The target is the ribonuclease P protein component of Capnocytophaga canimorsus: MKTTDKAFGFPKSEKICSRKQIERLFTQGKKIQLFPLTLVYCSMNDFEQEVHFKVLMSVPKRNFKKAVHRNRIKRLMRENYRLQKQILEQIPDKYGFAFIFQGREMPDFKFVSERMKACFEKFIQEVS

The starting nanobody, with both chains numbered sequentially: QVQLVETGGGLVQPGGSLRLSCTASGFIFDINVATWYRQAPGKQRELVAVIIEEYDIINYTDSVRGRFTISRDNTKNMVYLQMNSLKPEDTAVYYCNVGFDDSWGQGTQVTVSS

The predicted pose of the binder on its target:
Amino acid sequence: MKTTDKAFGFPKSEKICSRKQIERLFTQGKKIQLFPLTLVYCSMNDFEQEVHFKVLMSVPKRNFKKAVHRNRIKRLMRENYRLQKQILEQIPDKYGFAFIFQGREMPDFKFVSERMKACFEKFIQEVS
Amino acid sequence: QVQLVETGGGLVQPGGSLRLSCTASGFIFDINVATWYRQAPGKQRELVAVIIEEYDIINYTDSVRGRFTISRDNTKNMVYLQMNSLKPEDTAVYYCNVGFDDSWGQGTQVTVSS
């Protein structure tokens, strides 16, 4: 069995678009803060969520006034998620995630990669 | 650190109205989310209203739906709760929160007496 192409995808089904799930995440989610990233997570076992994980990415307008800068940061976060999410395959429950970039300076890919990996490692420790 | 100050509480007769204000200052993480909670004596803090601007979400607990309105002024870091048709069961200390900061203000007391 080969898993290489699915391991690196980020299909629309893994993106949070349910208003009820977004509300749950932002009102009841637990957080892991590893500046400049904050990972918010919440169990979604009680939702009809076909995939194990759904994710959204957020960059506050207060820190980056121009949409082009916010979109570039979101792209960096999505690309890093796409490449790292296989670490989560050991988790049996369903979760929603929000990655929030709280820095005031443009990050590079490697910096986001290191922080996101640390967020996931701590998440696994907290839910295992 | 975010600093939160709630104002606008008071004593009001059933059927009356109050407008609560929340001033947020300091460093605010992820400011797309604002909430109001309340805590009645001997009870746990409960969610009253939430606004999530990035996703155009506004929601309320069932007991206040149609009577309370959450809003915010993004230019002033202000959050509001307009409370109409107040009932004795709305008596509580009201708290706001913005983003995911674990800081809480002192709250503002709302008392609805017959």
């Amino acid at each position: 069995m080969k898993t290489t192409d699915k391991a690196f995808g980020f299909p629309k089904s893994e993106k949070i678009c349910s208003r009820k799930q977004i509300e749950r995440l932002f009102t009841q989610g637990k957080k892991i803060q590893l500046f400049p990233l904050t990972l918010v997570y919440c169990s979604m076992n009680d939702f009809e969520q076909e995939v194990h994980f759904k994710v959204l990415m957020s960059v506050p307008k207060r820190n980056f006034k121009k949409a082009v800068h916010r979109n570039r940061i979101k792209r960096l976060m999505r690309e890093n998620y796409r490449l790292q999410k296989q670490i989560l395959e050991q988790i049996p429950d369903k979760y929603g995630f929000a990655f929030i970039f709280q820095g005031r300076e443009m990050p590079d890919f490697k910096f986001v990669s290191e922080r996101m990996k640390a967020c996931f490692e701590k998440f696994i420790q907290e839910v295992s | 650190q975010v600093q939160l100050v709630e104002t606008g509480g008071g004593l009001v007769q059933p059927g009356g109205s109050l407008r609560l204000s929340c001033t947020a200052s300091g460093f605010i993480f992820d400011i797309n989310v604002a909430t109001w909670y309340r805590q009645a004596p001997g009870k746990q803090r409960e969610l009253v209203a939430v606004i999530i601007e990035e996703y155009d979400i506004i929601n309320y607990t069932d007991s206040v739906r149609g009577r309370f309105t959450i809003s915010r002024d993004n230019t002033k870091n202000m959050v509001y709760l307009q409370m109409n048709s107040l009932k004795p069961e709305d008596t509580a200390v009201y708290y706001c929160n913005v983003g995911f900061d674990d800081s809480w203000g002192q709250g503002t007391q709302v008392t609805v007496s017959s």

All structures and binding effects here are computed, not measured.

Problem: How should candidate Y55F/N59L rank against the starting design in predicted binding?

Solution: Far below it, with no reliable pose. In CDR2, Y55 packs against target I22, F26 and L56, while N59 hydrogen-bonds to target E23. Leucine cannot make that bond, though either swap could be responsible.

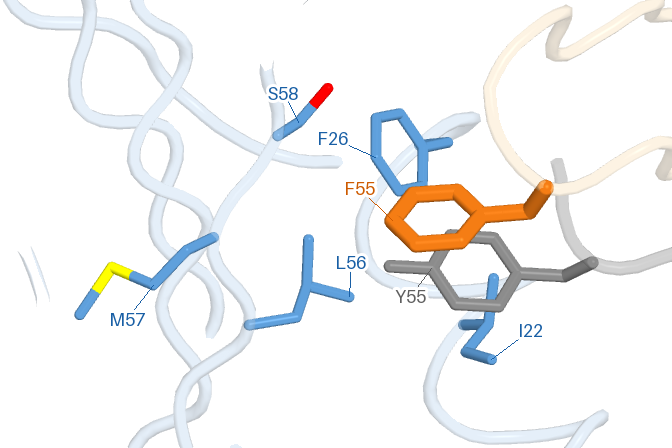
Y55F beside target I22, F26 and L56, with the old side chain gray, the new orange and target residues blue. Throughout, dashed lines are the polar contacts of just the one model drawn; the text counts only contacts that most of the models share.

Problem: Does I31W/N32S bring stronger predicted binding than the incumbent, still the starting design?

Solution: No, it roughly matches. In CDR1, tryptophan turns a glancing contact with target R62 into packing, but serine loses a faint touch on target S58, and binder I52 leaves target I22. The incumbent stays.

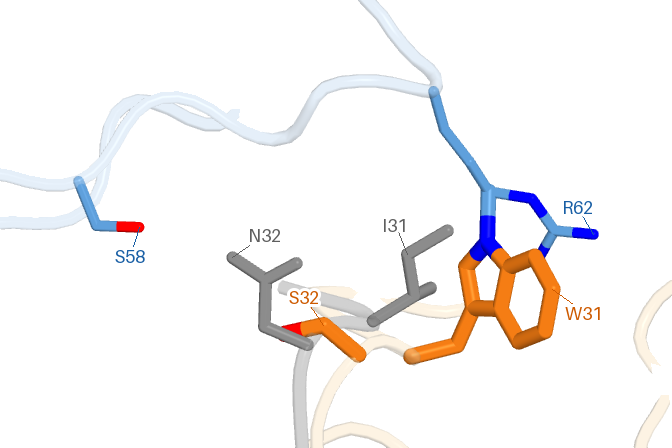
I31W/N32S near target S58 and R62.

Problem: Does I31L/V50A strengthen or weaken the modelled complex?

Solution: It weakens it, leaving the pose uncertain. Binder I31 only grazes target R62, whereas V50 in CDR2 rests on the target helix at E23 and T27. Alanine may be too small to maintain that contact.

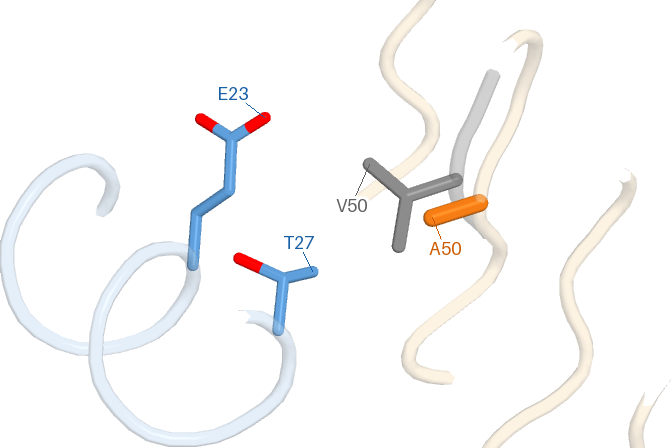
V50A near target E23 and T27.

Problem: Would candidate G99F/F100L be expected to lose grip on the target?

Solution: No, its predicted grip tightens greatly, and it becomes the incumbent. In CDR3, F99 replaces a glycine with no steady contact and inherits F100's role: packing on target F26, K31, V40 and I100, with a backbone hydrogen bond to K31. It also reaches target T38, while binder L100 covers target F26, T27, G29 and K31. The broader nonpolar coverage probably outweighs a lost salt bridge between binder E54 and target K74.

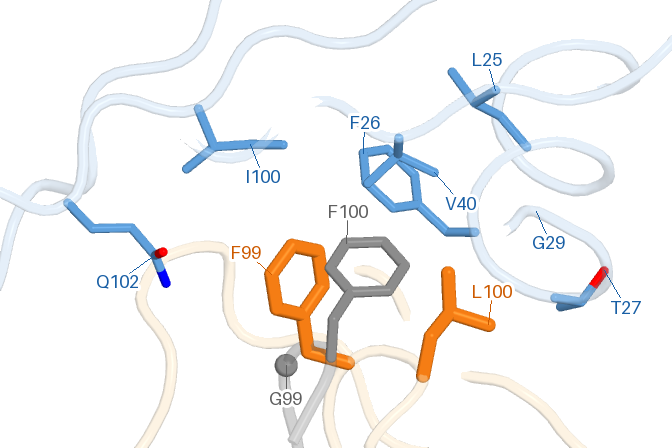
G99F/F100L among target F26, T27, V40 and I100.

Problem: Does V50N/Y55W compromise predicted binding relative to the new incumbent?

Solution: Yes. N50 keeps target T27 but loses E23; W55 adds target F26 but loses the backbone hydrogen bond to R19. Hydrogen bonds from binder Y37, D56 and N59 also vanish, and new salt bridges elsewhere apparently cannot compensate.

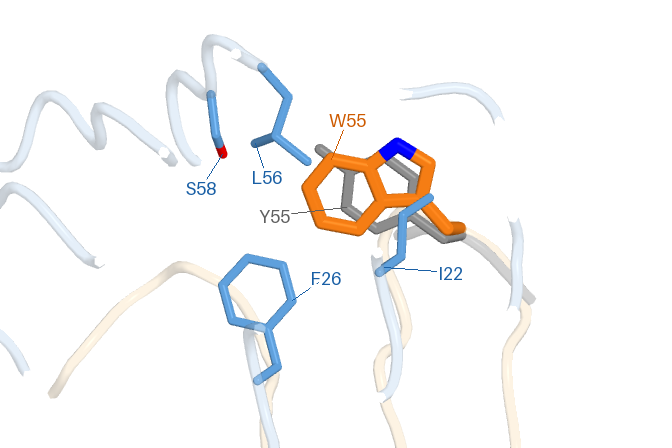
Y55W beside target I22, F26 and L56.

Problem: Where should D30L/L100Y rank against the incumbent in predicted binding?

Solution: Far below. In CDR1, D30 touches target P60 and hydrogen-bonds to Q102; leucine does neither. Y100 retains only target F26, and binder Y37 loses its hydrogen bond to the backbone of target T27. Tyrosine may fit poorly next to binder F99, but both sites lose contacts.

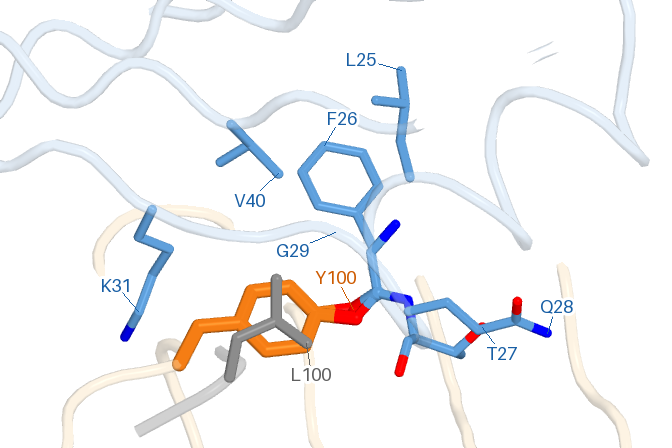
L100Y near target F26, T27, G29 and K31.

Problem: Does I52Y/F99N bring stronger computed binding than the incumbent?

Solution: No, binding weakens sharply, and no dependable pose emerges. Small, polar asparagine is unlikely to replace F99's ring against target F26, V40 and I100. In CDR2, tyrosine may also crowd the spot where I52 meets target I22 and F26.

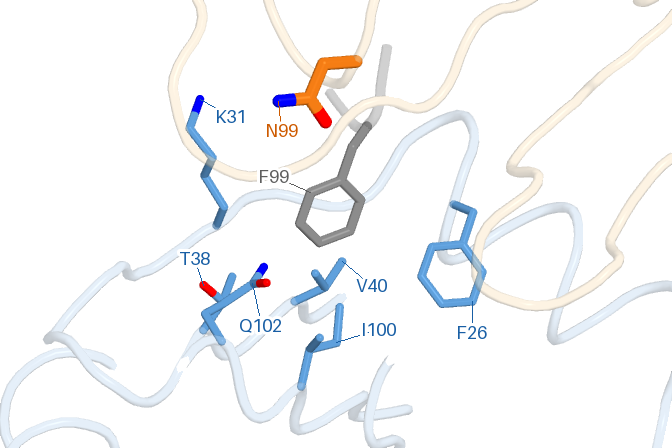
F99N near target F26, V40 and I100.

Problem: Does F29E/L100D strengthen or weaken the predicted complex?

Solution: It weakens it greatly, and the model cannot place the binder reliably. Both swaps put acids where hydrophobic side chains pack: CDR1's F29 on target Q102, and L100 around target F26. Shedding water from those charges is probably costly, even near target K31.

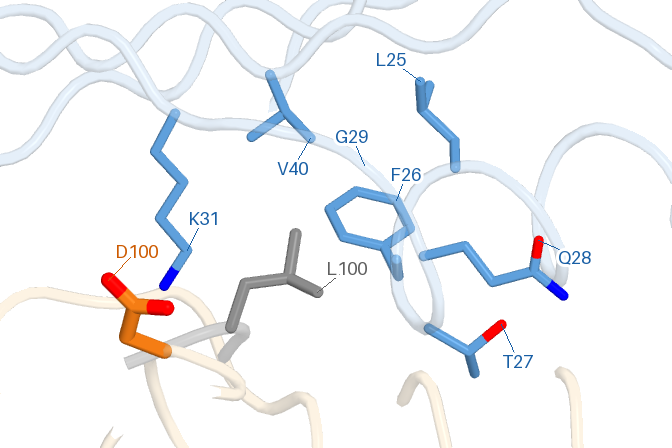
L100D near target F26, T27 and K31.

Problem: If D56N/L100R were made, would its grip be expected to loosen?

Solution: Yes. N56 in CDR2 preserves the backbone hydrogen bond to target R19, but R100 abandons leucine's packing and merely brushes target K31 and Q33. Binder F99 also loses target T38. Arginine, charged like the neighbouring lysine, is the likelier cause.

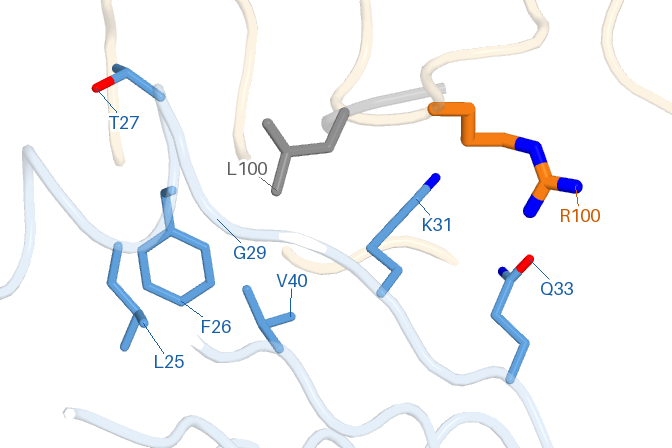
L100R near target F26, K31 and Q33.

Problem: Does V33G/Y55G compromise modelled binding relative to the incumbent?

Solution: Yes, severely, with no trustworthy pose. CDR1's V33 packs on target F26, and Y55 on target I22 and L56. Glycines remove both side chains, presumably uncovering this hydrophobic patch and loosening the loops.

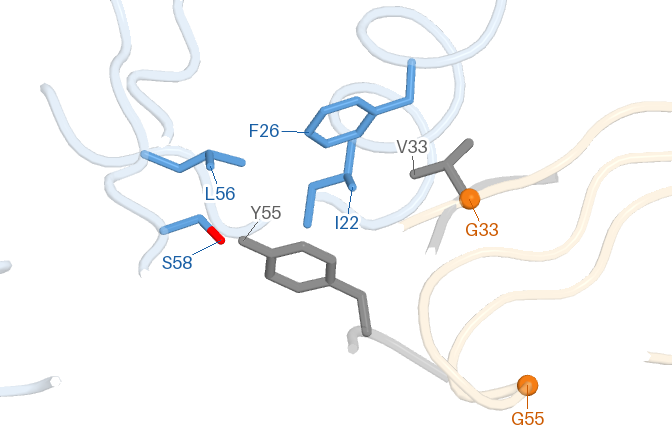
V33G/Y55G laid onto the earlier design's pose, near target I22, F26 and L56.

Problem: How should N32G/Y55F rank against the incumbent in predicted binding?

Solution: Above it, and it takes over. F55 keeps target I22 and L56 and adds F26, a nonpolar setting that suits a ring without a hydroxyl. Backbone bonding to target R19 shifts from binder residues 55 and 56 to I58, and binder I31 gains target P60. Position 32 has no steady contact either way, though glycine might let CDR1 settle differently. Y55F's earlier poor showing may therefore reflect N59L or the older CDR3.

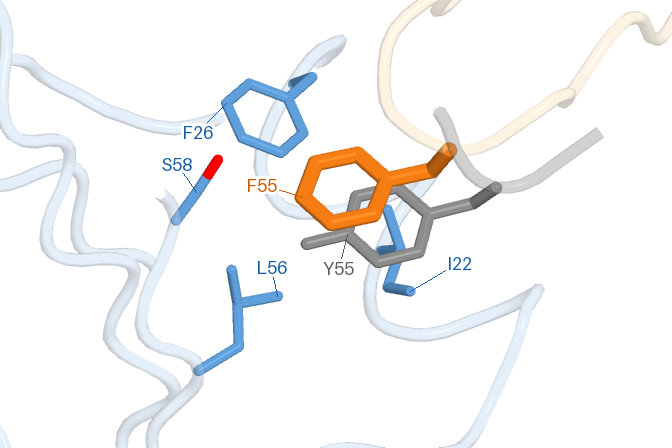
Y55F beside target I22, F26 and L56.

Problem: Does I31V/F99W bring stronger predicted binding than this new incumbent?

Solution: No, binding weakens. Binder I31 now packs on target F26, P60 and I100, and the shorter valine misses P60. W99 keeps the backbone bond to target K31 and reaches Q102 but loses F26 and V40, suggesting the larger ring sits less snugly.

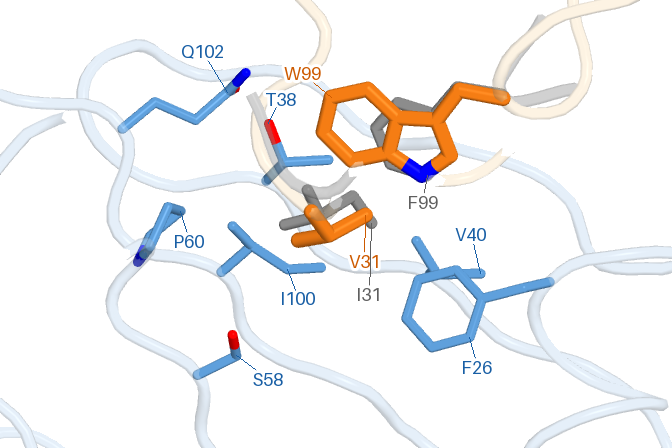
I31V/F99W among target F26, V40, P60 and I100.

Problem: Does I31W/I52L strengthen or weaken the computed complex?

Solution: It weakens it. L52 keeps target I22 and F26 and adds E23, but W31 forfeits all of isoleucine's packing. I31W may matter more now than in the starting design, where that position had little contact to lose.

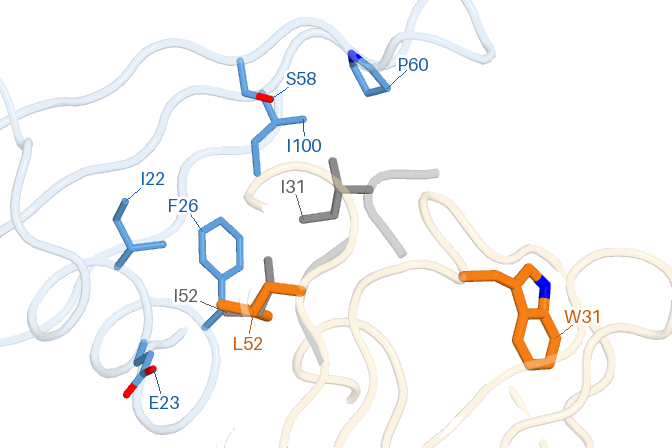
I31W/I52L among target I22, F26, P60 and I100.

Problem: Would candidate F29W/I52E be expected to lose grip?

Solution: Yes, its predicted grip loosens greatly, leaving no credible pose. Binder F29 now only skims target R62, so I52E seems the larger disturbance: it brings a charge against hydrophobic target I22 and F26, near acidic E23.

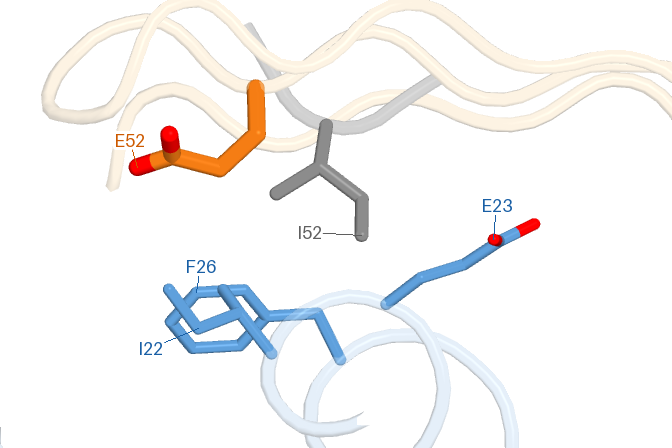
I52E near target I22, E23 and F26.

Problem: Does E53W/L100R compromise predicted binding?

Solution: Yes, heavily. Position 53 in CDR2 has no steady contact before or after. R100 gives up leucine's packing on target F26, T27, G29, K31 and V40 for a faint touch on K31. Binder I31 also loses target P60, and binder Y37 its hydrogen bond. Arginine again appears ill-suited here.

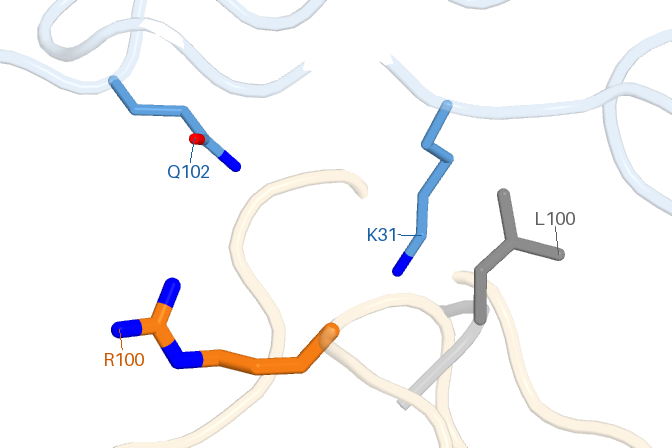
L100R near target K31 and Q102, with the old binder laid onto the new pose.

Problem: Where should E53D/L100V rank against the incumbent in predicted binding?

Solution: Below it. D53 likewise makes no steady contact. V100 stays nonpolar but reaches only target F26 and G29, while binder I31 loses target P60. Leucine's extra length seems to matter.

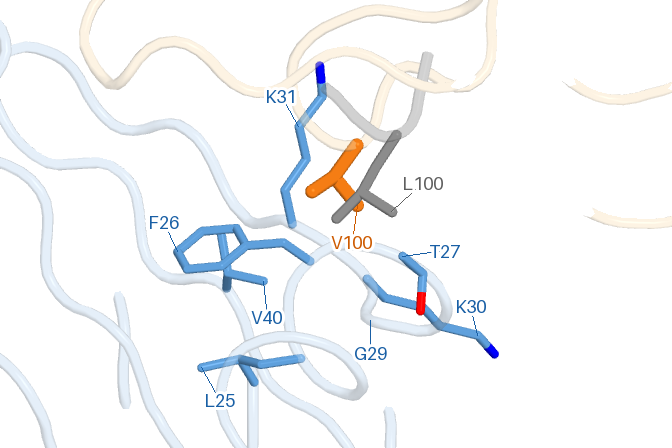
L100V near target F26, T27, G29 and V40.

The best design carries N32G/Y55F/G99F/F100L and is predicted, with a confident interface, to bind far better than the start: QVQLVETGGGLVQPGGSLRLSCTASGFIFDIGVATWYRQAPGKQRELVAVIIEEFDIINYTDSVRGRFTISRDNTKNMVYLQMNSLKPEDTAVYYCNVFLDDSWGQGTQVTVSS

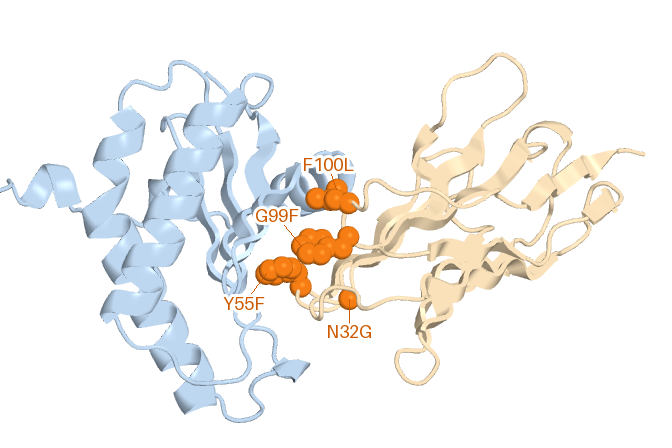
The final complex, with the target pale blue, the binder pale orange and side chains differing from the start as orange spheres.

The predictions favor close-fitting hydrophobic side chains around target F26. In CDR3, that means phenylalanine at 99, reaching target strand residues T38, V40 and I100, with leucine at 100. In CDR2, I52 and F55 cover target I22 and F26, while V50 meets T27. In CDR1, I31 and V33 complete the packing around F26. Hydrogen bonds are worth preserving from binder Y37 to target T27's backbone, N59 to target E23, and the backbones of I58 and F99 to target R19 and K31, respectively.

Because swaps came in pairs, individual preferences remain inferences. Still, the predictions argue against charges at binder 52 or 100, shrinking 33, 50, 55 or 99, and assuming that a bigger ring at 31, 55, 99 or 100 will pack better.